Reading substitutions in an antibody Fv modelled against Rpo8

The target is Rpo8, a subunit of the DNA-directed RNA polymerase of the archaeon Caldisphaera.

Target sequence, possibly a single domain of the protein: MINIEAEVKEIIQSKLQGAKIVNASNGNTQIYFDLVQDMIKISEKDKIQIVIDENKPENLDIYDFCGHGYLVKPEEESRITILSLWGIIFQFEPPLGLKENTKYYLCLRKI

Starting Fv: VH: EVQLVQSGAEVKKPGESLKISCKGSGYSLTFNAIGWVRQMPGKGLEWMGFIYFLDLDTNYAPSFQGQVTISADKSISTAYLQWSSLKASDTAMYYCARMPSKETDNFFLSWGQGTLVTVSS VL: DIQMTQSPSSLSASVGDRVTITCRASQSISDYLAWYQQKPGKAPKLLIYAADYLKSGVPSRFSGSGSGTDFTLTISSLQPEDFATYYCQQDDSLPLTFGQGTKVEIK

Here is the predicted structure of the unmutated complex.
């Protein structure tokens, strides 16, 4: 189980209506993801938690968003982690050490 | 927030080479592009090109294609603008600026302080 | 290439005035337009993007409007720190292009 707590550093309204780009960090990990309408209500300076696990989290009700998906590319090629959850892209630097061909839950909440 | 710090002013002669830098601090530039913008003395702003840090892909404005080289070193969060042979007409202020990404949005979120390049015989 | 034409090229105004600057694109750019402020000797600063989205930290007296080919930057009550040159920029298509600038001077 991977657990990342980070601060929202920047939210940018995307060229595509209804989508935003979120940049979050905790000093060790940089997180960059698409924010689609109603996924989570956050503003700059808010704290967020991201949990990533092969197994379904026990307390799904506490999360604002959960998805289930795969790495887009091998971490060795991209030198980052790219998870796709029904086309919603989450990117992490440095790589999180996730396995290819393994399905992961990613759950996100405001804390 | 990301701070962009550019290398210092340059005084050069025609025909000399030059490489100026733009370094990001704060958080990583990996998920951004860095654009370069020229401002000739007393003139407006001209987009020169940009580079994505994730894959180092570049795009140039047609008038600058083949005239300059844009590159980056991800390990030190630094972008570069380079001339192989400067001309007097290259005398200008050069800004770097942070962009969201090449495929979604191409506006300039934050700017470096500028690097003045003076090319005179 | 998409040409961006600003109007006026310069204007004089007093503190407290309402100031309006226009930007016209040579073809439709939807709402893919940004506005920048540049003070002498300083780098440009993003004010507005996507025609009407105010960048975080920019005072609410700045607003943008328009779509298609005609865009407006409005300063509702001009302040001493607003005397600067203003540029529009389209991000609909490459190459990215800027307007020629509008200089706002003290009357």
């Amino acid at each position: 189980m991977i657990n990342i707590e980070a601060e929202v550093k920047e939210i940018i309204q995307s060229k595509l209506q209804g989508a935003k780009i979120v940049n979050a960090s905790n000093g060790n990990t940089q997180i960059y993801f698409d924010l689609v309408q109603d996924m989570i209500k956050i503003s700059e300076k808010d704290k967020i938690q991201i949990v990533i696990d092969e197994n379904k989290p026990e307390n799904l009700d506490i999360y604002d968003f959960c998805g289930h998906g795969y790495l887009v590319k091998p971490e060795e090629e991209s030198r980052i982690t790219i998870l796709s959850l029904w086309g919603i892209i989450f990117q992490f630097e440095p790589p999180l050490g996730l396995k290819e061909n393994t399905k992961y839950y990613l759950c996100l909440r405001k804390i | 927030e990301v701070q962009l710090v550019q290398s210092g002013a340059e005084v050069k002669k025609p025909g000399e080479s030059l490489k100026i830098s733009c370094k990001g601090s704060g958080y990583s530039l990996t998920f951004n592009a860095i654009g370069w913008v020229r401002q000739m003395p007393g003139k407006g702003l001209e987009w020169m090109g940009f580079i994505y840090f994730l894959d180092l892909d570049t795009n140039y404005a047609p008038s600058f294609q083949g005239q300059v080289t844009i590159s980056a070193d991800k390990s030190i969060s630094t972008a570069y603008l380079q001339w192989s042979s400067l001309k007097a007409s290259d005398t200008a202020m050069y800004y770097c600026a942070r962009m969201p990404s090449k495929e979604t949005d191409n506006f300039f979120l934050s700017w470096g302080q500028g690097t003045l390049v003076t090319v005179s015989s | 290439d998409i040409q961006m034409t600003q109007s006026p090229s310069s204007l004089s105004a007093s503190v407290g005035d309402r100031v309006t600057i226009t930007c016209r694109a040579s073809q439709s750019i939807s709402d893919y337009l940004a506005w920048y402020q540049q003070k002498p000797g300083k780098a440009p600063k993003l004010l507005i993007y996507a025609a009407d989205y105010l960048k975080s930290g920019v005072p609410s007296r700045f607003s943008g409007s328009g779509s298609g080919t005609d865009f407006t930057l409005t300063i509702s009550s001009l302040q001493p720190e607003d005397f600067a040159t203003y540029y529009c920029q389209q991000d609909d298509s490459l190459p990215l292009t800027f307007g020629q600038g509008t200089k706002v001077e003290i009357k």

The site consists mostly of strands, taking in target residues Lys9 to Gln13, Ile21, Gln30, Tyr32 and Gln91 to Glu93, along with loop residues such as Ser14, Lys15 and Ile80. Every structure and binding outcome here is computed, and none is measured.

Antibody residues are marked VH or VL and numbered sequentially along each chain; unmarked residues belong to the target. Each candidate is made from, and compared with, the incumbent, the best design so far.

What happens with VH serine 101 to leucine and VH phenylalanine 107 to serine? The predicted effect is strongly negative. In CDR-H3, VH Ser101 grazes the target's Tyr32 and VH Phe107 lies against Ile12, but the candidate has no reliable placement. Crowding at the first position or lost hydrophobic cover at the second could be responsible.

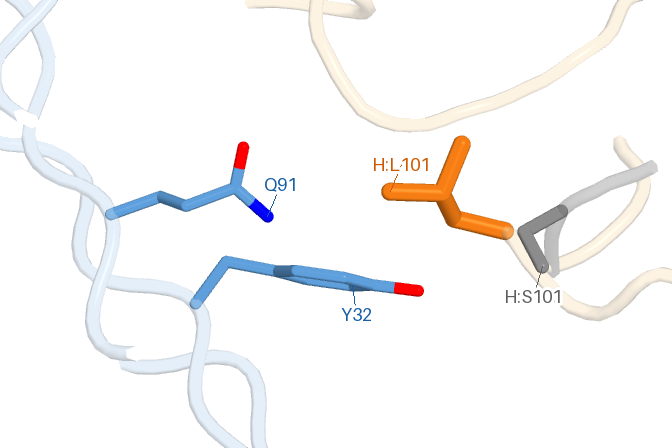
VH serine 101 to leucine, laid onto the earlier pose near target Tyr32 and Gln91, with the old side chain gray, the new one orange and target residues blue. Here and below, any dashes link polar atoms that lie close in one sampled model; the text follows the consensus of the predictions, so the two can differ.

How does the Fv fare with VH proline 100 to leucine and VL tyrosine 32 to glutamate? It is expected to be a much weaker binder. VH Pro100 lightly contacts Ile12, Ile21 and the target's Tyr32, while VL Tyr32 in CDR-L1 rests on Lys15. Glutamate could pair with lysine, but lacks a ring to support its aliphatic stem. No dependable pose emerges to test that idea.

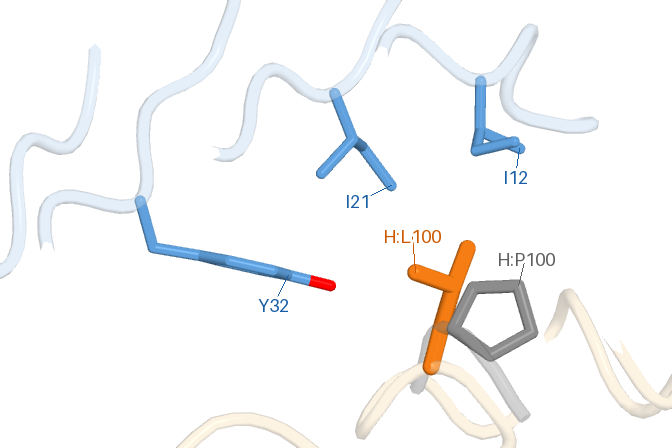
VH proline 100 to leucine, beside target Ile12, Ile21 and Tyr32.

What about VH phenylalanine 31 to valine with VL tyrosine 53 to isoleucine? The predicted effect is about neutral, and the incumbent stays. VH Phe31 in CDR-H1 nestles among the target's Gln30, Tyr32, Ile80, Gln91, Phe92 and Glu93; the smaller valine keeps Tyr32, Ile80 and Gln91. VL Ile53 meets Gln13 as the tyrosine does. The pose shifts, taking VH Tyr27 off Lys9 and Asn23, while VL Lys55 gains a salt bridge to Glu10 and contact with Ile12, perhaps offsetting the losses.

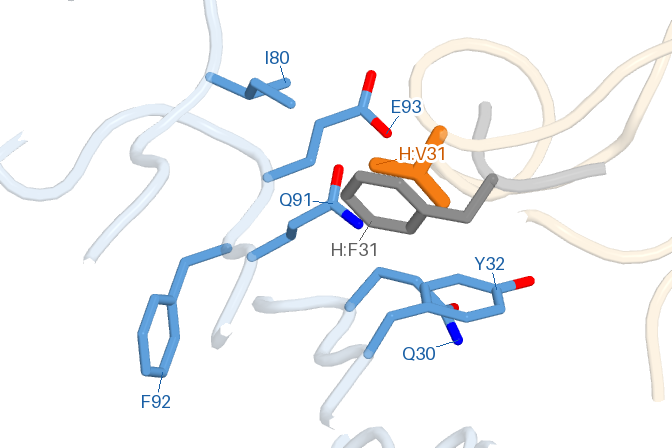
VH phenylalanine 31 to valine, among target Gln30, Tyr32, Ile80 and Gln91 to Glu93.

What follows from VH leucine 109 to serine and VL aspartate 31 to asparagine? The pair is predicted to destabilize the complex greatly, leaving its arrangement uncertain. VH Leu109 helps cover Ile12, whereas VL Asp31 makes no lasting contact. Putting a small polar group beside an isoleucine is the likelier cause, though neither substitution is tested alone.

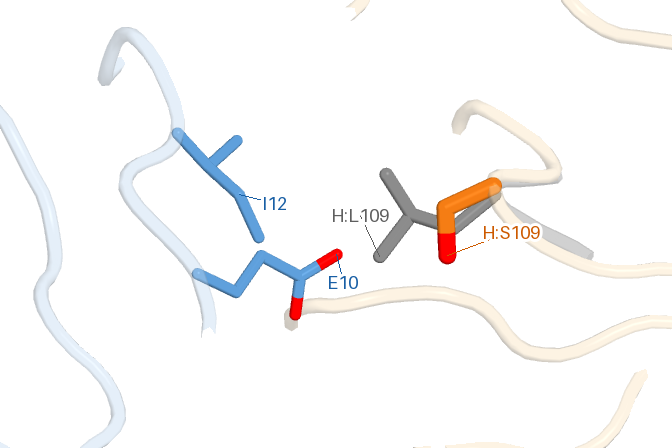
VH leucine 109 to serine, near target Glu10 and Ile12.

How do VH threonine 30 to arginine and VH phenylalanine 31 to histidine play out? Their predicted effect is sharply negative. The incumbent has a hydrogen bond from VH Thr30 to Glu93 and broad packing around VH Phe31; the candidate has no trustworthy pose. Arginine complements Glu93 in charge but may be too long, and histidine may be too polar beside Ile80.

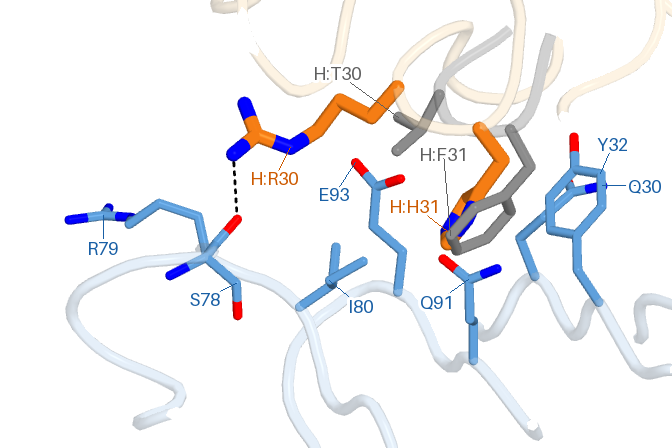
VH threonine 30 to arginine and phenylalanine 31 to histidine, with target Tyr32, Ile80, Gln91 and Glu93.

What comes of VH proline 100 to tryptophan and VH threonine 104 to histidine? A far weaker binder is expected. Both original residues only skim the target, VH Pro100 near Ile12 and Ile21, and VH Thr104 near Ser14 and Lys15. The new rings may be too bulky for CDR-H3 to seat, but no clear binding mode is found.

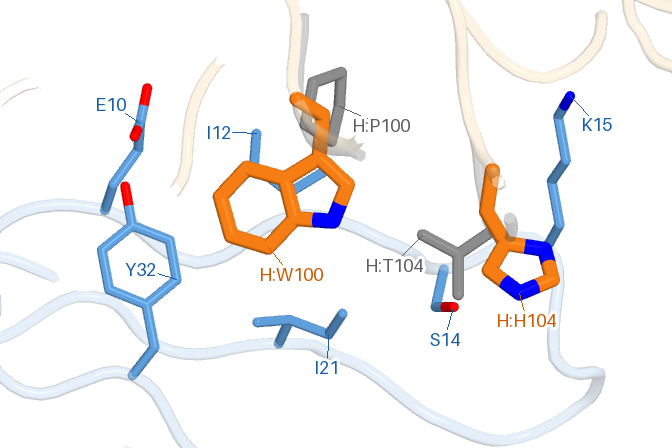
VH proline 100 to tryptophan and threonine 104 to histidine, with target Ile12, Ser14, Lys15 and Ile21.

What if a hydroxyl is added and another removed, with VH phenylalanine 31 to tyrosine and VL tyrosine 53 to phenylalanine? The predicted effect is negative. The ring contacts with the Ile80 patch and with Gln13 can no longer be assigned, because the placement is uncertain. A hydroxyl at VH 31 may be awkward to bury, though the VL substitution could contribute.

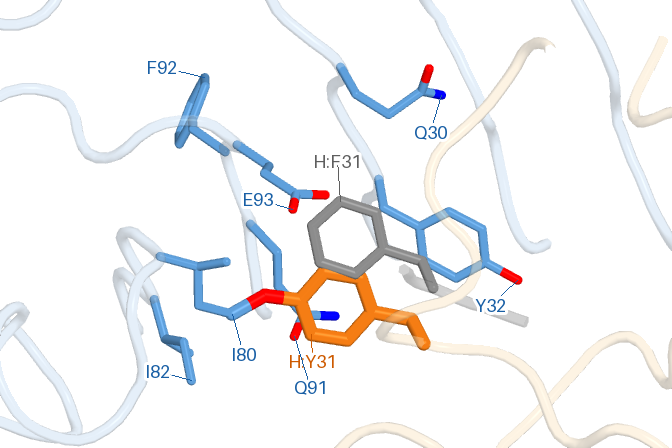
VH phenylalanine 31 to tyrosine, among target Gln30, Tyr32, Ile80, Gln91 and Phe92.

Where do VH serine 101 to proline and VL tyrosine 49 to tryptophan lead? They are predicted to destabilize the complex severely, with no convincing pose. The framework residue VL Tyr49 lies against Ile12 and Gln13 and hydrogen bonds to the Gln13 backbone. Tryptophan lacks its hydroxyl, and proline may distort CDR-H3 near the target's Tyr32.

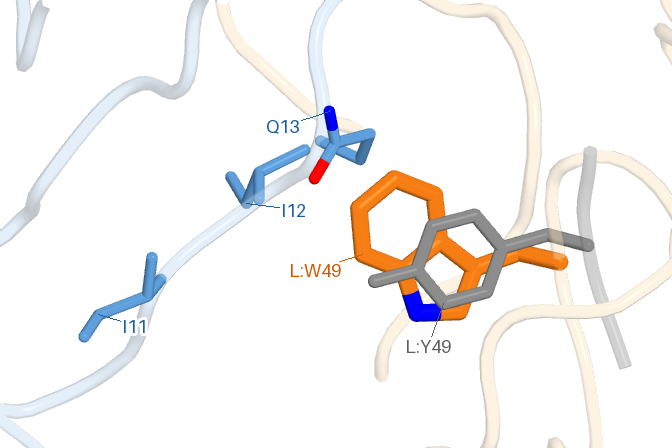
VL tyrosine 49 to tryptophan, beside target Ile11, Ile12 and Gln13.

What is the effect of VH aspartate 105 to glutamate and VL lysine 55 to tyrosine? This candidate is expected to be a stronger binder and becomes the incumbent. The glutamate keeps the aspartate's hydrogen bonds to Ser14 and the Lys15 backbone, while its packing moves from those residues to Ile21. In CDR-L2, VL Tyr55 brushes Glu10 and Ile12, where the lysine has no stable contact. Added reach toward the isoleucines may explain the gain, but the credit cannot be divided.

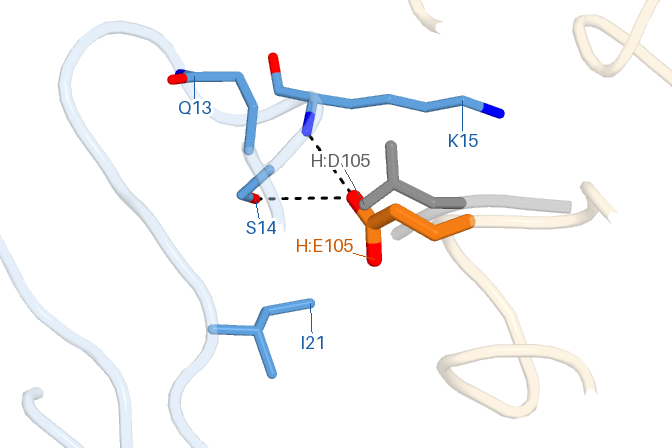
VH aspartate 105 to glutamate, with target Gln13, Ser14, Lys15 and Ile21.

On this background, what do VH proline 100 to leucine and VL aspartate 31 to glutamate do? They are predicted to stabilize the complex, and both are carried forward. VH Leu100 packs against Ile12 and Ile21, improving on proline's glancing contact. VL Tyr55 settles onto Ile12, although VH Glu105 loses its bond to Ser14. VL 31 remains out of steady contact, so hydrophobic filling is the likelier explanation. The earlier setback with this leucine may reflect its partner, VL Glu32, or the different background.

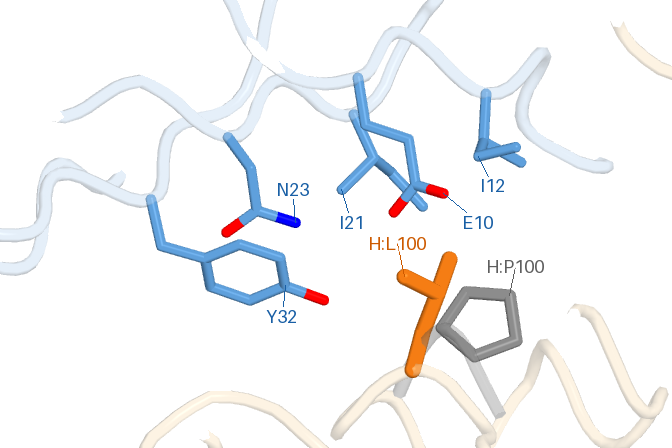
VH proline 100 to leucine, among target Ile12, Ile21, Asn23 and Tyr32.

How does VH phenylalanine 31 to tyrosine fare alongside VL tyrosine 49 to methionine? The predicted effect is heavily negative, and the Fv cannot be placed with confidence. Methionine cannot reproduce the hydrogen bond from VL Tyr49 to the Gln13 backbone, and the hydroxyl added near Ile80 may compound the loss.

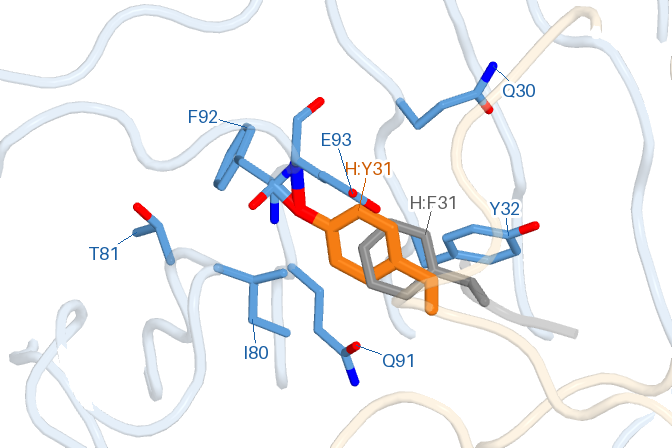
VH phenylalanine 31 to tyrosine, with target Gln30, Tyr32, Ile80, Thr81 and Gln91.

And VH phenylalanine 31 to tyrosine with VL serine 56 to threonine? This Fv is expected to bind much more weakly. VH Tyr31 retains the target's Gln30, Tyr32 and Gln91 but loses Ile80, Phe92 and Glu93. VL Thr56 only grazes Glu44, to which the serine hydrogen bonds. VH Ser28 gains a backbone bond to Gln30, yet VH Leu54 leaves Ile80 and VH Leu100 leaves Ile21, suggesting a poorer hydrophobic fit.

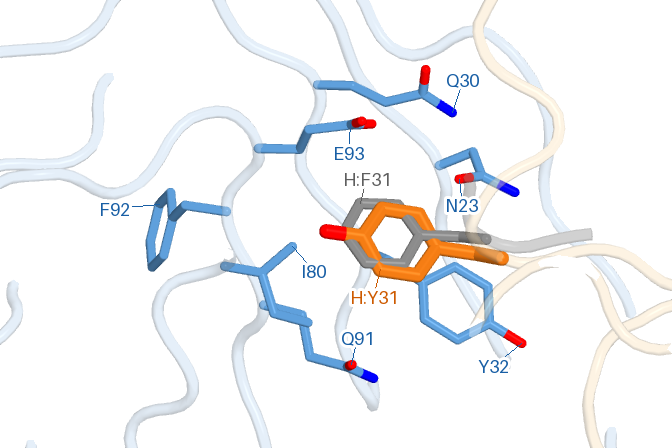
VH phenylalanine 31 to tyrosine, beside target Asn23, Gln30, Tyr32, Ile80 and Gln91.

What results from VH threonine 30 to glutamine and VH phenylalanine 107 to leucine? The combination is predicted to destabilize the complex. Glutamine touches Ile80 and Glu93 but drops the hydrogen bond to Glu93, while VH 107 contacts Ile12 only lightly with either side chain. VH Lys102 also comes off the target's Tyr32. New hydrogen bonds, from VH Asn32 to that tyrosine and VH Glu105 to Ser14, apparently do not compensate.

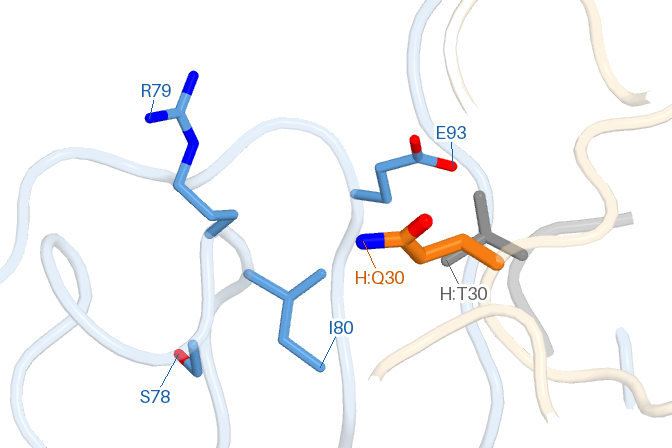
VH threonine 30 to glutamine, near target Ser78, Arg79, Ile80 and Glu93.

What do VH arginine 98 to serine and VH serine 101 to threonine bring? A large negative effect is predicted, with no well-defined pose. VH Arg98 in CDR-H3 forms a salt bridge with Glu10, which a short, neutral serine cannot replace. Threonine's branch near the target's Tyr32 may also matter.

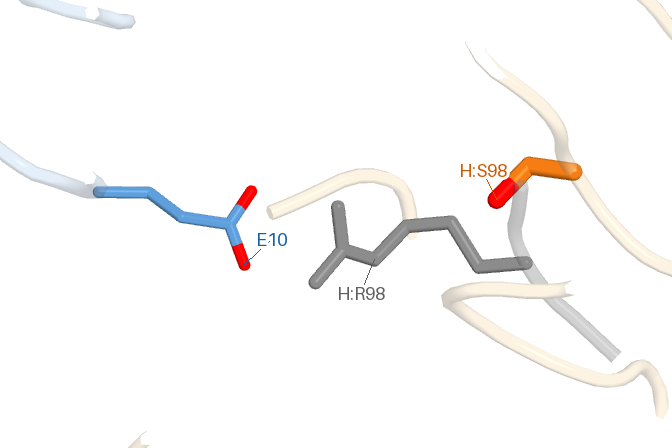
VH arginine 98 to serine, with target Glu10.

How about VL tyrosine 55 to asparagine and VL aspartate 91 to threonine? Predicted binding is essentially unchanged, so the incumbent stands. VL 55 gives up Ile12, and VL 91 in CDR-L3 loses its salt bridge and backbone hydrogen bond to Lys15. VH Leu100 and VH Lys102 shed some packing too. Possible compensation comes from VH Glu103 bonding through its backbone to Gln17 and VH Glu105 regaining Ser14.

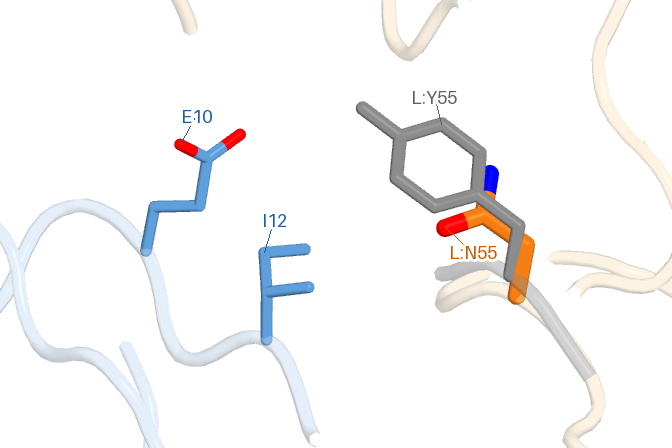
VL tyrosine 55 to asparagine, near target Glu10 and Ile12.

What happens with VH tyrosine 27 to glutamine and VH leucine 54 to isoleucine? The predicted effect is positive, making this the new incumbent. The tyrosine's packing on Lys9 and Gln30 gives way to light contacts with those residues, Asn23 and Ser25. VH Ile54 in CDR-H2 stays on Ile80, and VH Ser28 gains a backbone hydrogen bond to Gln30. A slimmer residue may let CDR-H1 settle on this polar surface, though the contacts explain the gain only partly.

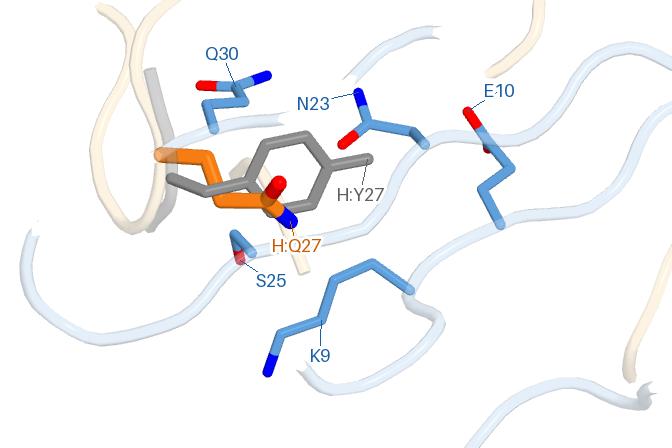
VH tyrosine 27 to glutamine, with target Lys9, Asn23, Ser25 and Gln30.

What follows VH threonine 30 to serine and VH arginine 98 to tyrosine? The candidate is expected to be a far weaker binder. Serine keeps the hydrogen bond to Glu93 but not the packing, and VH Tyr98 trades the Glu10 salt bridge for a hydrogen bond to the target's Tyr32. Despite gains at Ser14, Lys15 and the VH Gln27 contact, VH Ser28 loses its Gln30 bond and VH Leu100 loses Ile21. As with serine at VH 98, the missing charge is a plausible cause.

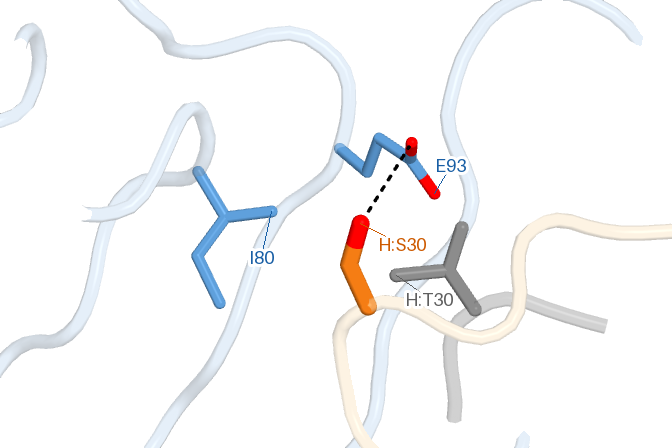
VH threonine 30 to serine, beside target Ile80 and Glu93.

How do VH phenylalanine 31 to tyrosine and VH serine 101 to asparagine perform? They are predicted to destabilize the complex substantially. The tyrosine keeps most of the ring's contacts and hydrogen bonds to the Phe92 backbone, while asparagine, like serine, just skims the target's Tyr32. However, VH Ile54 loses Ile80, and VH Leu100 and VH Glu105 lose Ile21. The new bond may come at the cost of packing elsewhere.

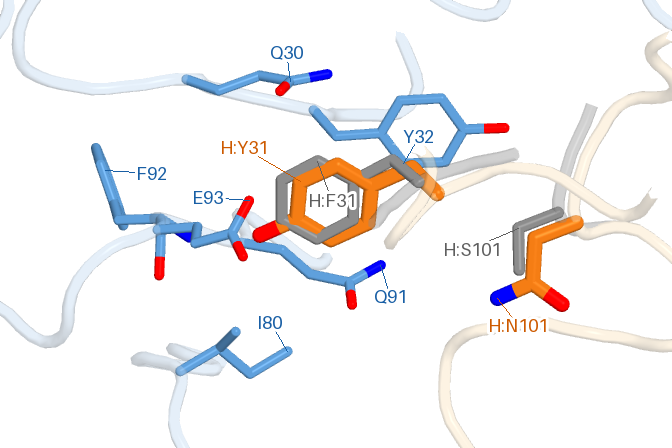
VH phenylalanine 31 to tyrosine and serine 101 to asparagine, with target Tyr32, Ile80, Gln91 and Phe92.

The best design overall carries VH Gln27, Ile54, Leu100 and Glu105, with VL Glu31 and Tyr55. It is expected to be a much stronger binder than the starting Fv, although confidence in its modelled interface is only moderate.

Its sequences: VH: EVQLVQSGAEVKKPGESLKISCKGSGQSLTFNAIGWVRQMPGKGLEWMGFIYFIDLDTNYAPSFQGQVTISADKSISTAYLQWSSLKASDTAMYYCARMLSKETENFFLSWGQGTLVTVSS VL: DIQMTQSPSSLSASVGDRVTITCRASQSISEYLAWYQQKPGKAPKLLIYAADYLYSGVPSRFSGSGSGTDFTLTISSLQPEDFATYYCQQDDSLPLTFGQGTKVEIK

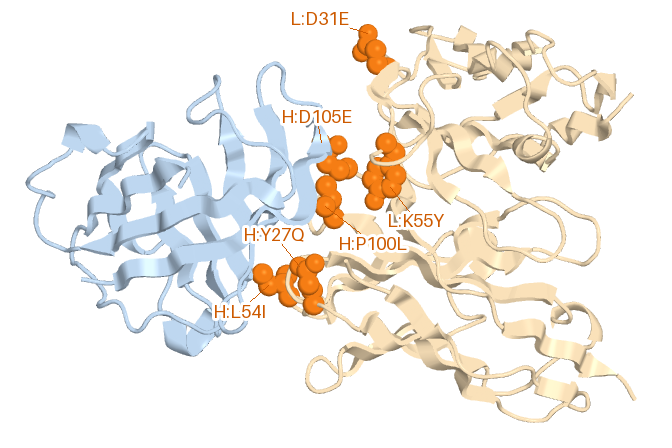
The whole final complex, with the target pale blue, the Fv pale orange and side chains that differ from the start as orange spheres.

Since all substitutions come in pairs, the preferences at single positions are inferences. The predictions favor hydrophobic cover for the target's Ile12 and Ile21, supplied by VH Leu100, Phe107 and Leu109 and VL Tyr49, with VH Glu105 reaching Ile21 while bonding to the Lys15 backbone. At the Ile80 patch they favor nonpolar side chains: isoleucine or leucine at VH 54, and phenylalanine at VH 31, where valine is tolerated in a shifted pose.

Around that packing, they favor arginine at VH 98 for Glu10, threonine at VH 30 for Glu93, tyrosine at VL 49 for the Gln13 backbone and tyrosine at VL 32 against Lys15. VH 27 suits a slender polar residue, and VH 101 a small serine. VL 53, 55 and 91 appear more forgiving.

The predictions argue against tyrosine or histidine at VH 31, larger residues or proline at VH 101, tryptophan at VH 100, serine at VH 107 or 109, and losing the charge at VH 98. Above all, they disfavor a new hydrogen bond that comes with lost packing on the target's Ile21 and Ile80.